The target is an alpha/beta hydrolase from Actinomyces.

Target sequence: MIASQGDQLITFDLPTHGNRQDDKAFNPIEASPEVRMFAQLAHSQSTEIGLRAHSIRAYFSLCDTSAGTFERVWLVSPLLDLEYYIPDMMAEYSVTDEQLEAQTVIDTPRGVLDWPYLRFVEEHPAKLDTPIWIIRGDQDEVVPLGALSRFVGAPGVELVQVEGGKHFLGRPPYLDTLVAWFEERYPA

Starting minibinder sequence: MRIIIIVQPPYITKGSKITEVRDEDGRIVYLVENPDGRLFIVDDPEEYYFDDLTEEELRRRFI

A model of the two together, with the target as the first chain:
């Protein structure tokens, strides 16, 4: 699909450091510089740069204004408004800002709360400066719709919800729907 | 020419070999060797596994 159009793709795994079973491996302070590096490389070689990002990687890719502009953005089950998502998790487990600051790291059944992470996301909202296509399941229990609230209904943003779909759309039976959604929006 | 940056989980495809190993801190992680010989590490193979698709089929349909 991408290569058959004569286009180039760049794909990479985000680094995990120190603790591979720990959600701390996927924090924006350490992950967004890698997305920035590849975006800067791409900008050095082309004037038409697209992004496809999955889940929390959407936030990592869009939180850094120095990564440059993506002409086209495809987001799969994205988590975007972490400044909504993290406080919502804190409220569920009765964790206050004061407790988190004092303890720095608090484990919960939904994941690890991390004070520097919260401070970062409050200061670096995901950018909304390009057209964005979003696909998500209407039964996504990982990312509440409220974590997309800045994006849903905004000019230049399209949302497709997959009936019965959960967080992971890259699996049967939804893989064909995901592929079709991407292909239909890929420029000729 | 366009450049598309794809930021996604690594995919484990049909025919991959998965070996449990320990990292330098003693934590359990999984070394994956896909059929073309590429090696990578994941922390939970169940989150990344397309056990009914080959790498070629996934590339044709998704990349």
């Amino acid at each position: 699909m991408i290569a058959s159009q004569g286009d180039q793709l760049i794909t990479f795994d985000l680094p995990t450091h120190g603790n591979r079973q720990d959600d701390k491996a996927f924090n924006p302070i350490e992950a967004s510089p890698e997305v920035r590096m590849f975006a800067q490389l791409a900008h050095s070689q082309s004037t038409e740069i697209g992004l496809r990002a999955h889940s929390i990687r959407a936030y990592f890719s869009l939180c850094d204004t120095s990564a440059g502009t993506f002409e086209r953005v495809w987001l799969v089950s994205p988590l975007l408004d972490l400044e909504y998502y993290i406080p919502d998790m804190m409220a569920e487990y009765s964790v206050t800002d004061e407790q988190l600051e004092a303890q720095t790291v608090i484990d919960t059944p939904r994941g690890v709360l991390d004070w520097p992470y919260l401070r970062f996301v409050e200061e670096h909202p995901a950018k909304l400066d390009t057209p964005i296509w979003i696909i998500r399941g209407d039964q996504d229990e990982v990312v509440p719709l409220g974590a997309l609230s800045r994006f849903v209904g905004a000019p230049g943003v399209e949302l497709v919800q997959v009936e019965g779909g959960k967080h992971f759309l890259g699996r049967p039976p939804y893989l064909d729907t995901l592929v079709a959604w991407f292909e239909e929006r890929y420029p000729a | 020419m366009r450049i598309i940056i794809i930021v996604q989980p690594p995919y484990i495809t049909k025919g991959s070999k998965i070996t449990e190993v320990r990292d330098e801190d003693g934590r359990i992680v999984y070394l994956v060797e896909n059929p073309d010989g590429r090696l990578f590490i994941v922390d939970d193979p169940e989150e990344y596994y397309f056990d009914d698709l080959t790498e070629e089929e996934l590339r044709r349909r998704f990349i």

All structures here are computed models, and every binding outcome is a prediction rather than a measurement.

## Design 1

Were the binder to carry tyrosine in place of Asp25, how would it fare against the starting design?

Likely on par. This loop position trades a negative charge for an aromatic ring, but neither version can be placed reliably on the target. The starting sequence remains the working design.

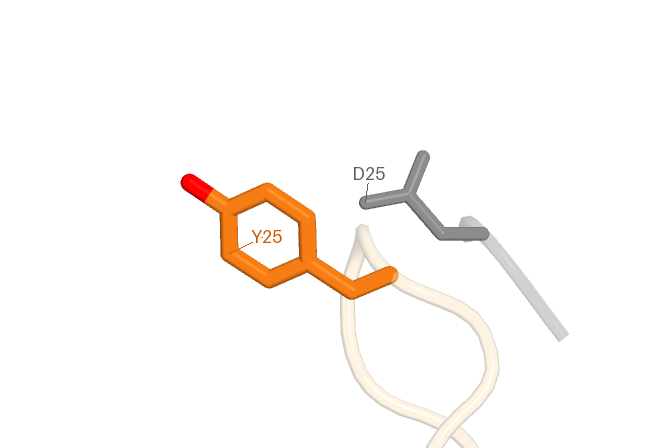
Tyrosine (orange) in place of binder Asp25 (gray), with no target residue (blue in close-ups) near enough to draw. Dashes in these pictures mark polar contacts in a single prediction; the text counts only contacts that most of the models share.

## Design 2

Is tryptophan in place of the binder's Ile5 favourable or unfavourable for binding?

Unfavourable, by prediction, so Ile5 stays. The bulky ring may fit poorly on the binder's first strand, though neither version has a dependable pose to support that inference.

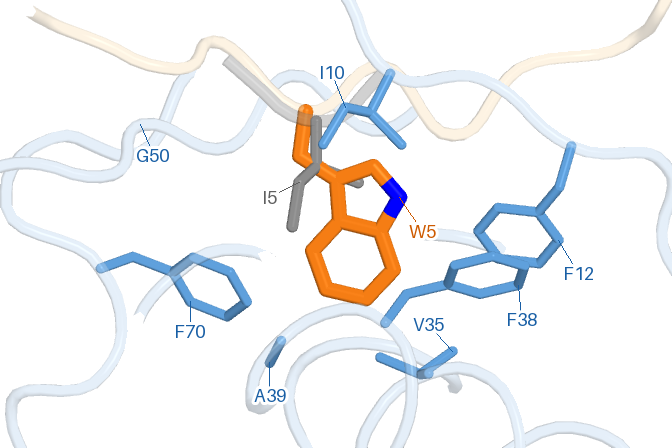
Tryptophan in place of binder Ile5, with target Phe12, Val35, Phe38 and Ala39.

## Design 3

Would asparagine in place of Arg27 hurt the binder's grip?

No, predicted binding holds steady. On the binder's third strand, arginine has no reliably modelled contacts and asparagine finds no lasting partner on the target. The change is set aside.

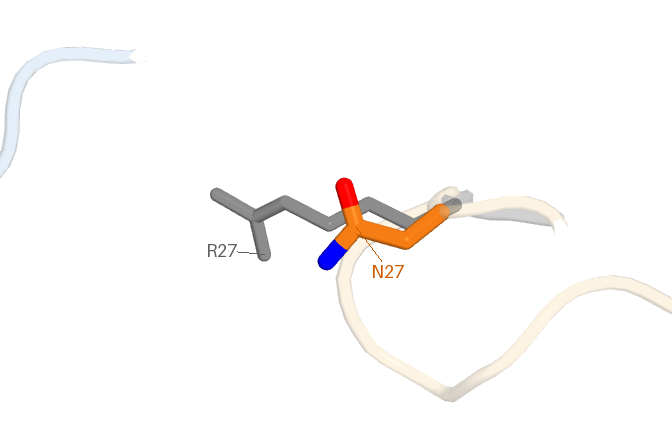
Asparagine in place of binder Arg27, with no target residue close enough to show.

## Design 4

True or false: would leucine in place of Ile6 boost the binder's affinity?

False; predicted affinity stays level. One hydrophobic side chain replaces another of equal size on the first strand, and the binder's placement remains uncertain. Leucine is not kept.

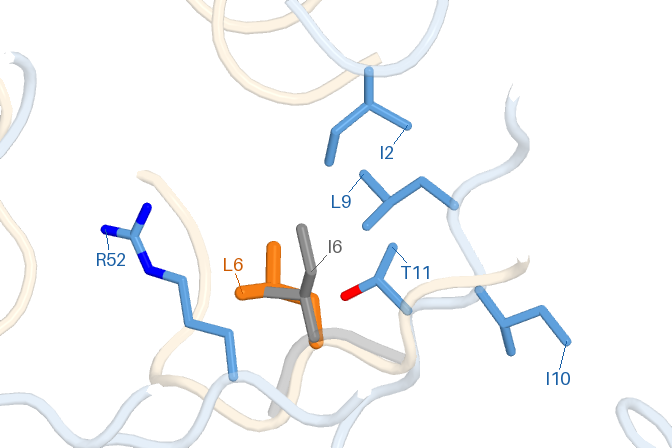
Leucine in place of binder Ile6, with target Leu9, Ile10, Thr11 and Arg52.

## Design 5

True or false: would a binder with glutamate in place of Asp23 outperform the working design?

False; the two are expected to tie. The change lengthens an acidic side chain on the second strand, which makes no consistent contact with the target afterwards. Asp23 stays.

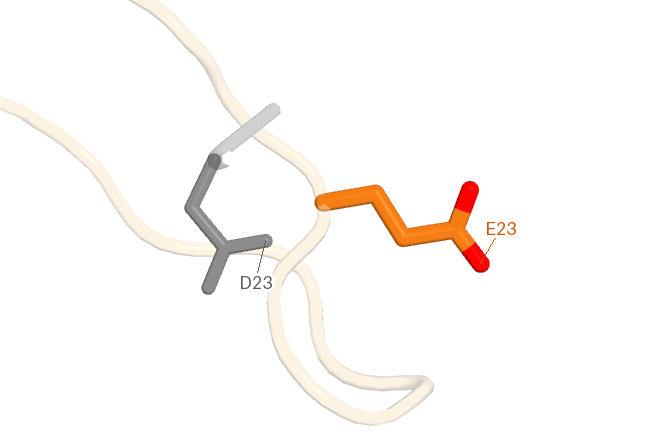
Glutamate in place of binder Asp23, with no target residue within drawing range.

## Design 6

How would the binder fare with lysine in place of Ile4 and asparagine in place of Glu47?

Likely worse than the working design, so both are dropped. A hydrophobic strand position gains a charge while a loop loses one. Neither binder docks convincingly, and the effects of the two changes cannot be separated.

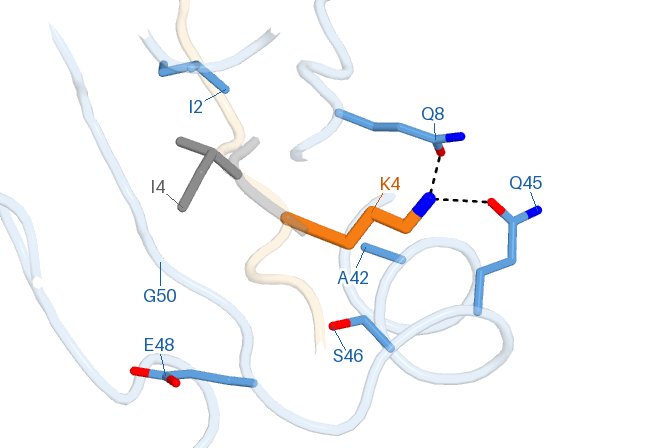
Lysine in place of binder Ile4, with target Gln8, Gln45, Glu48 and Gly50.

## Design 7

Is isoleucine in place of the binder's Glu46 favourable or unfavourable?

Neither; it looks neutral in the prediction. Making this loop residue hydrophobic leaves the pose unresolved, with no contacts to interpret. The working design is unchanged.

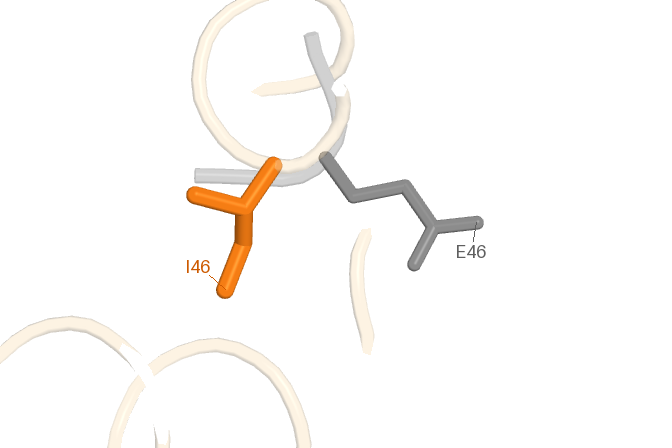
Isoleucine in place of binder Glu46, with no target residue near enough to appear.

## Design 8

Would valine in place of Ile6 weaken the binder's hold?

No, predicted binding is about the same. The model does now settle on a pose: valine rests against target Leu9 and Arg52, and its backbone hydrogen-bonds to target Ile10 and Thr11. These contacts do not explain the lack of gain, and valine is not carried forward.

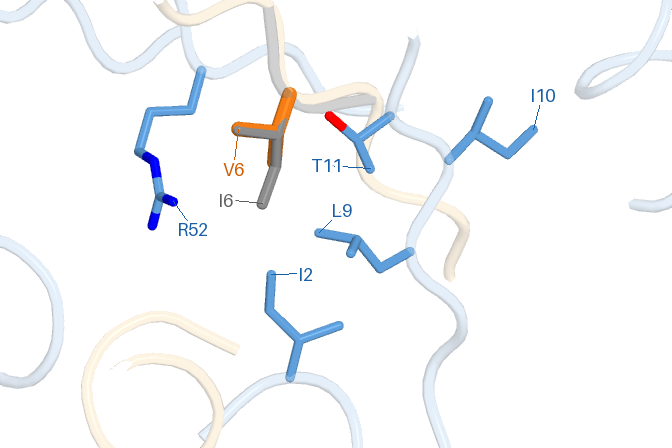
Valine in place of binder Ile6, with target Leu9, Ile10, Thr11 and Arg52.

## Design 9

True or false: would tyrosine in place of Ile4, with serine in place of Arg27, raise the binder's affinity?

False; computed affinity stays level. The first strand gains an aromatic ring and the third loses a charge, but the binder's position is uncertain before and after. Neither change is kept.

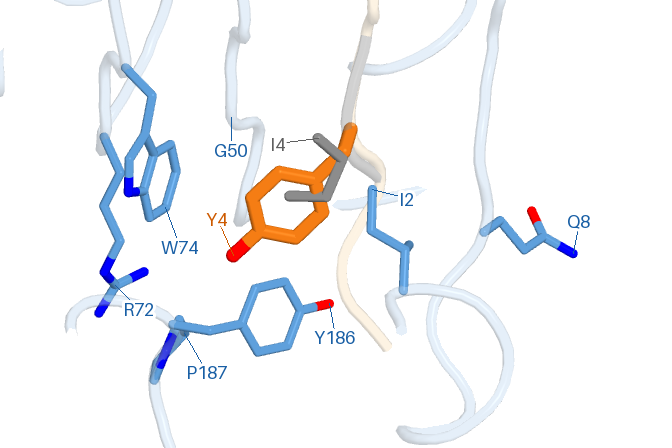
Tyrosine in place of binder Ile4, with target Gln8, Arg72, Trp74 and Tyr186.

## Design 10

True or false: would a binder with aspartate in place of Ile6 outperform the working design?

True, and by a large predicted margin. Where isoleucine gives no trustworthy pose, aspartate lies against target Leu9 and Arg52, pairs its backbone with target Ile10 and forms a salt bridge with that arginine.

Valine makes similar packing and backbone contacts without benefit, and leucine is also neutral. The likely difference is therefore the negative charge, which complements target Arg52 as no hydrocarbon side chain can. This becomes the working design.

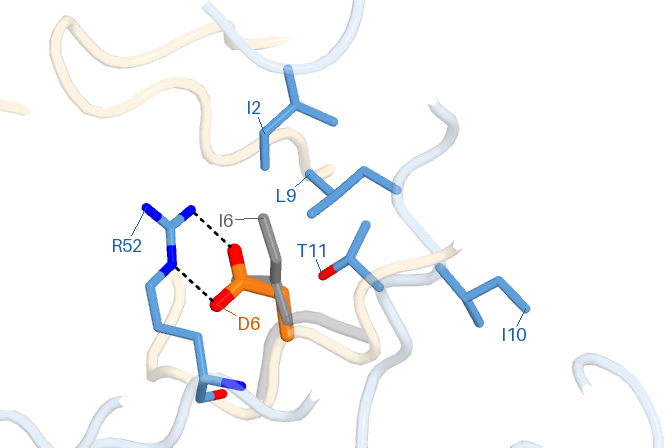
Aspartate in place of binder Ile6, with target Leu9, Ile10, Thr11 and Arg52.

## Design 11

Were the binder to carry leucine in place of Glu55, how would it compare with the working design?

Likely far worse. From the binder's helix, Glu55 forms a salt bridge with target Arg171, touches target Lys166, His167 and Phe168, and hydrogen-bonds to the backbone of the last two. Leucine's side chain cannot make such polar bonds and keeps no stable contact.

Elsewhere, binder Ile5, Tyr11 and Pro35 lose packing contacts, although binder Pro10 gains one with target His17. The glutamate seems to help seat the wider interface, and it stays.

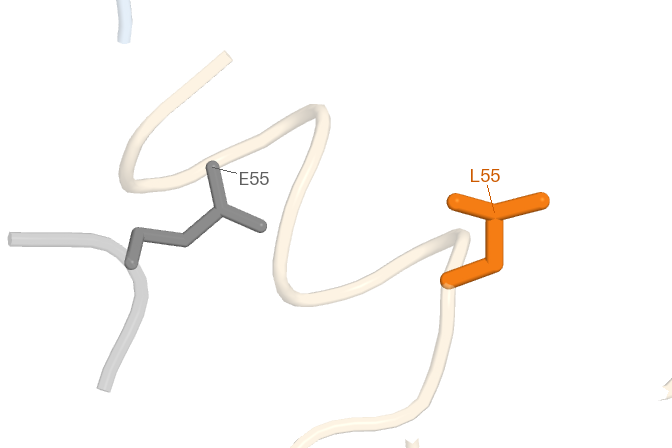
Leucine in place of binder Glu55, with no target residue close enough to draw.

## Design 12

Is valine in place of the binder's Phe50 favourable or unfavourable?

Favourable, according to the prediction. Phenylalanine in this loop offers only a backbone hydrogen bond to target Arg171. Valine keeps that bond and also nestles against target Phe168.

Binder Thr13 gains a hydrogen bond to the backbone of target Gly170 and contact with target Leu175, and binder Arg38 bonds to target Thr11. Meanwhile, binder Glu55 loses its contacts with target His167 and its bond to the backbone of Phe168. The smaller side chain may let the loop settle better overall. Valine joins the working design.

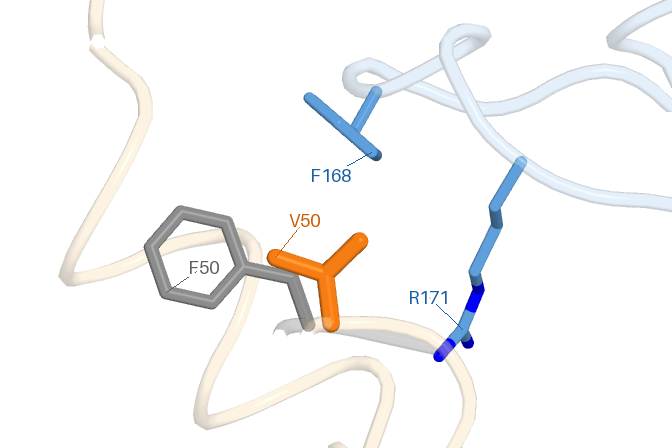
Valine in place of binder Phe50, with target Phe168 and Arg171.

## Design 13

Would leucine in place of Ile41 hurt the binder's grip?

No, binding is expected to hold steady. Either residue on the fourth strand hydrogen-bonds to target Asn19 through its backbone, which probably explains the tolerance. Binder Ile5 loses touch with target Leu51 at no evident cost. Ile41 stays.

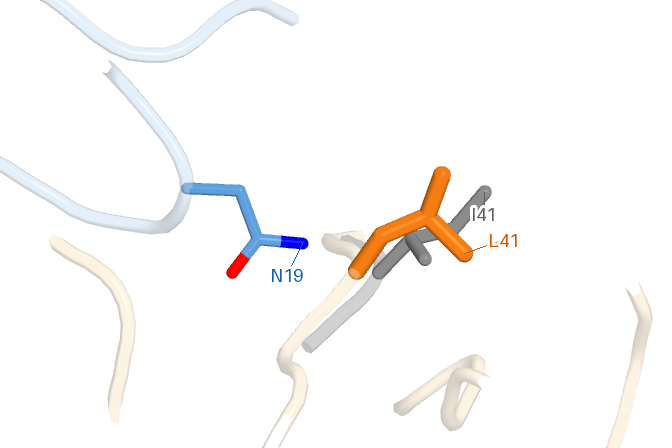
Leucine in place of binder Ile41, with target Asn19.

## Design 14

True or false: would valine in place of Gln8 boost the binder's affinity?

False; predicted affinity falls sharply. Gln8, in the loop just after the first strand, leans on target His54, and with valine the binder no longer has a dependable pose. A short, branched side chain may distort this loop, but the glutamine's contact alone does not explain so large a drop. Gln8 is retained.

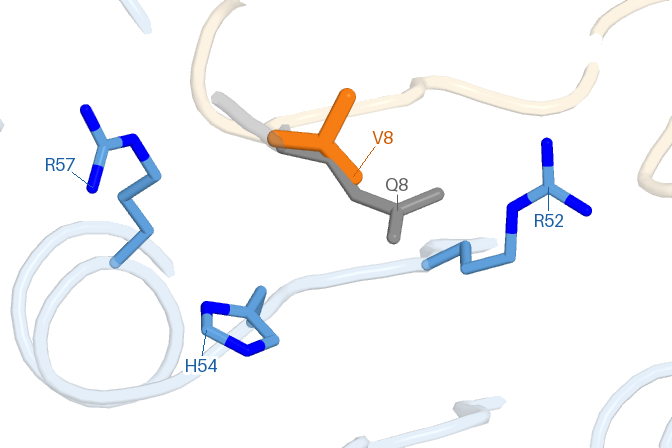
Valine in place of binder Gln8, with target Arg52, His54 and Arg57.

## Design 15

True or false: would a binder with lysine in place of Arg2 and serine in place of Arg38 outperform the working design?

True, it is predicted to do better. Near the binder's N-terminus, Arg2 forms a salt bridge with target Asp7 and touches target Glu48, Tyr186 and Pro187, but it also sits near the like charge of target Arg72. Lysine keeps only the Glu48 contact and the backbone pairing with target Gln8.

On the fourth strand, serine gives up Arg38's hydrogen bond to target Thr11 and just grazes target Arg52. That threonine now bonds to the backbone of binder Asp6 instead of binder Leu39. Less charge repulsion may outweigh the lost contacts, but neither change can be credited alone. Both enter the working design.

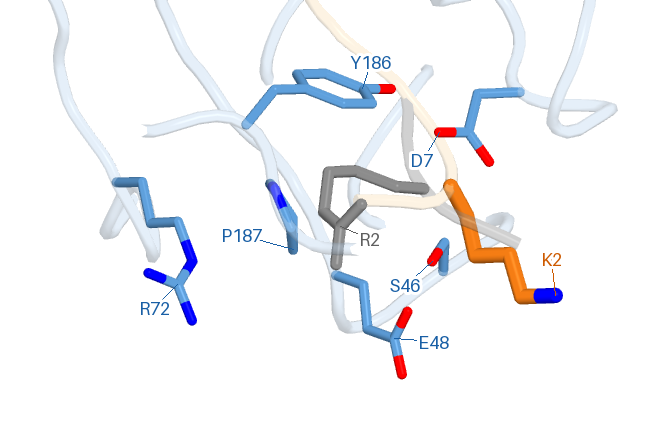
Lysine in place of binder Arg2, with target Asp7, Glu48, Arg72 and Tyr186.

## Design 16

How would the binder fare with lysine in place of Met1 and leucine in place of Ile4?

Likely on par with the working design. The terminal methionine only brushes target Asp7 and Glu48, whereas lysine hydrogen-bonds to target Gln8 and, through its backbone, Ser46. Leucine preserves the strand's backbone pairing and its packing against target Leu9, Gly50 and Trp74, while exchanging target Tyr186 for Leu51, Arg52 and Phe182. Binder Lys2 also bonds to the backbone of target Ala188. The added contacts bring no clear predicted gain, and neither change is kept.

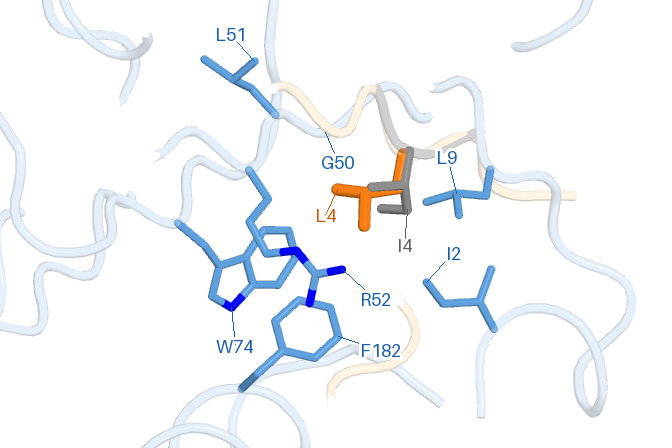
Leucine in place of binder Ile4, with target Leu9, Leu51, Trp74 and Phe182.

## The overall best design

The best design carries aspartate in place of Ile6, valine in place of Phe50, lysine in place of Arg2 and serine in place of Arg38. It is predicted to bind far better than the start, with a confidently modelled interface.

Its sequence: MKIIIDVQPPYITKGSKITEVRDEDGRIVYLVENPDGSLFIVDDPEEYYVDDLTEEELRRRFI

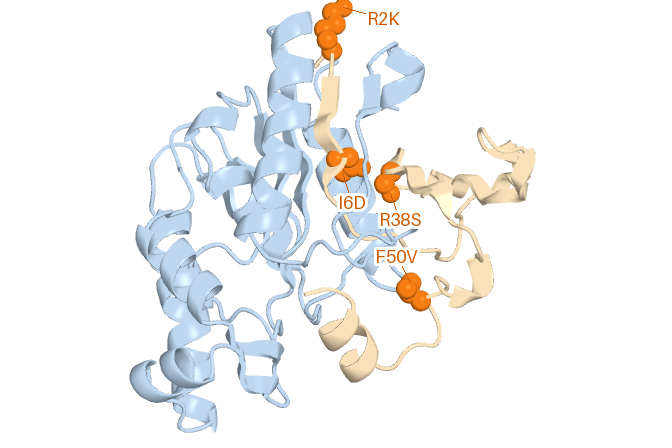
The whole final complex, with the target pale blue, the binder pale orange and the side chains that differ from the start as orange spheres.

The predictions favour a binder whose first strand pairs, backbone to backbone, with target Gln8 and Ile10 on one side and the stretch from Glu48 to His54 on the other. Binder positions 3, 4, 5 and 7 supply medium-sized hydrophobic side chains, while position 6 does best with aspartate facing target Arg52. Glutamine is favoured over valine at binder position 8, beside target His54.

At a second patch, around target Phe168 and Arg171, the predictions favour a compact valine at binder position 50 and a salt-bridging glutamate at 55. Lysine at binder position 2 and serine at 38 are favoured as a pair.

In the binder, the predictions argue against hydrophobic replacements for Asp6, Gln8 or Glu55, against tryptophan at position 5, and against lysine at 4 combined with asparagine at 47.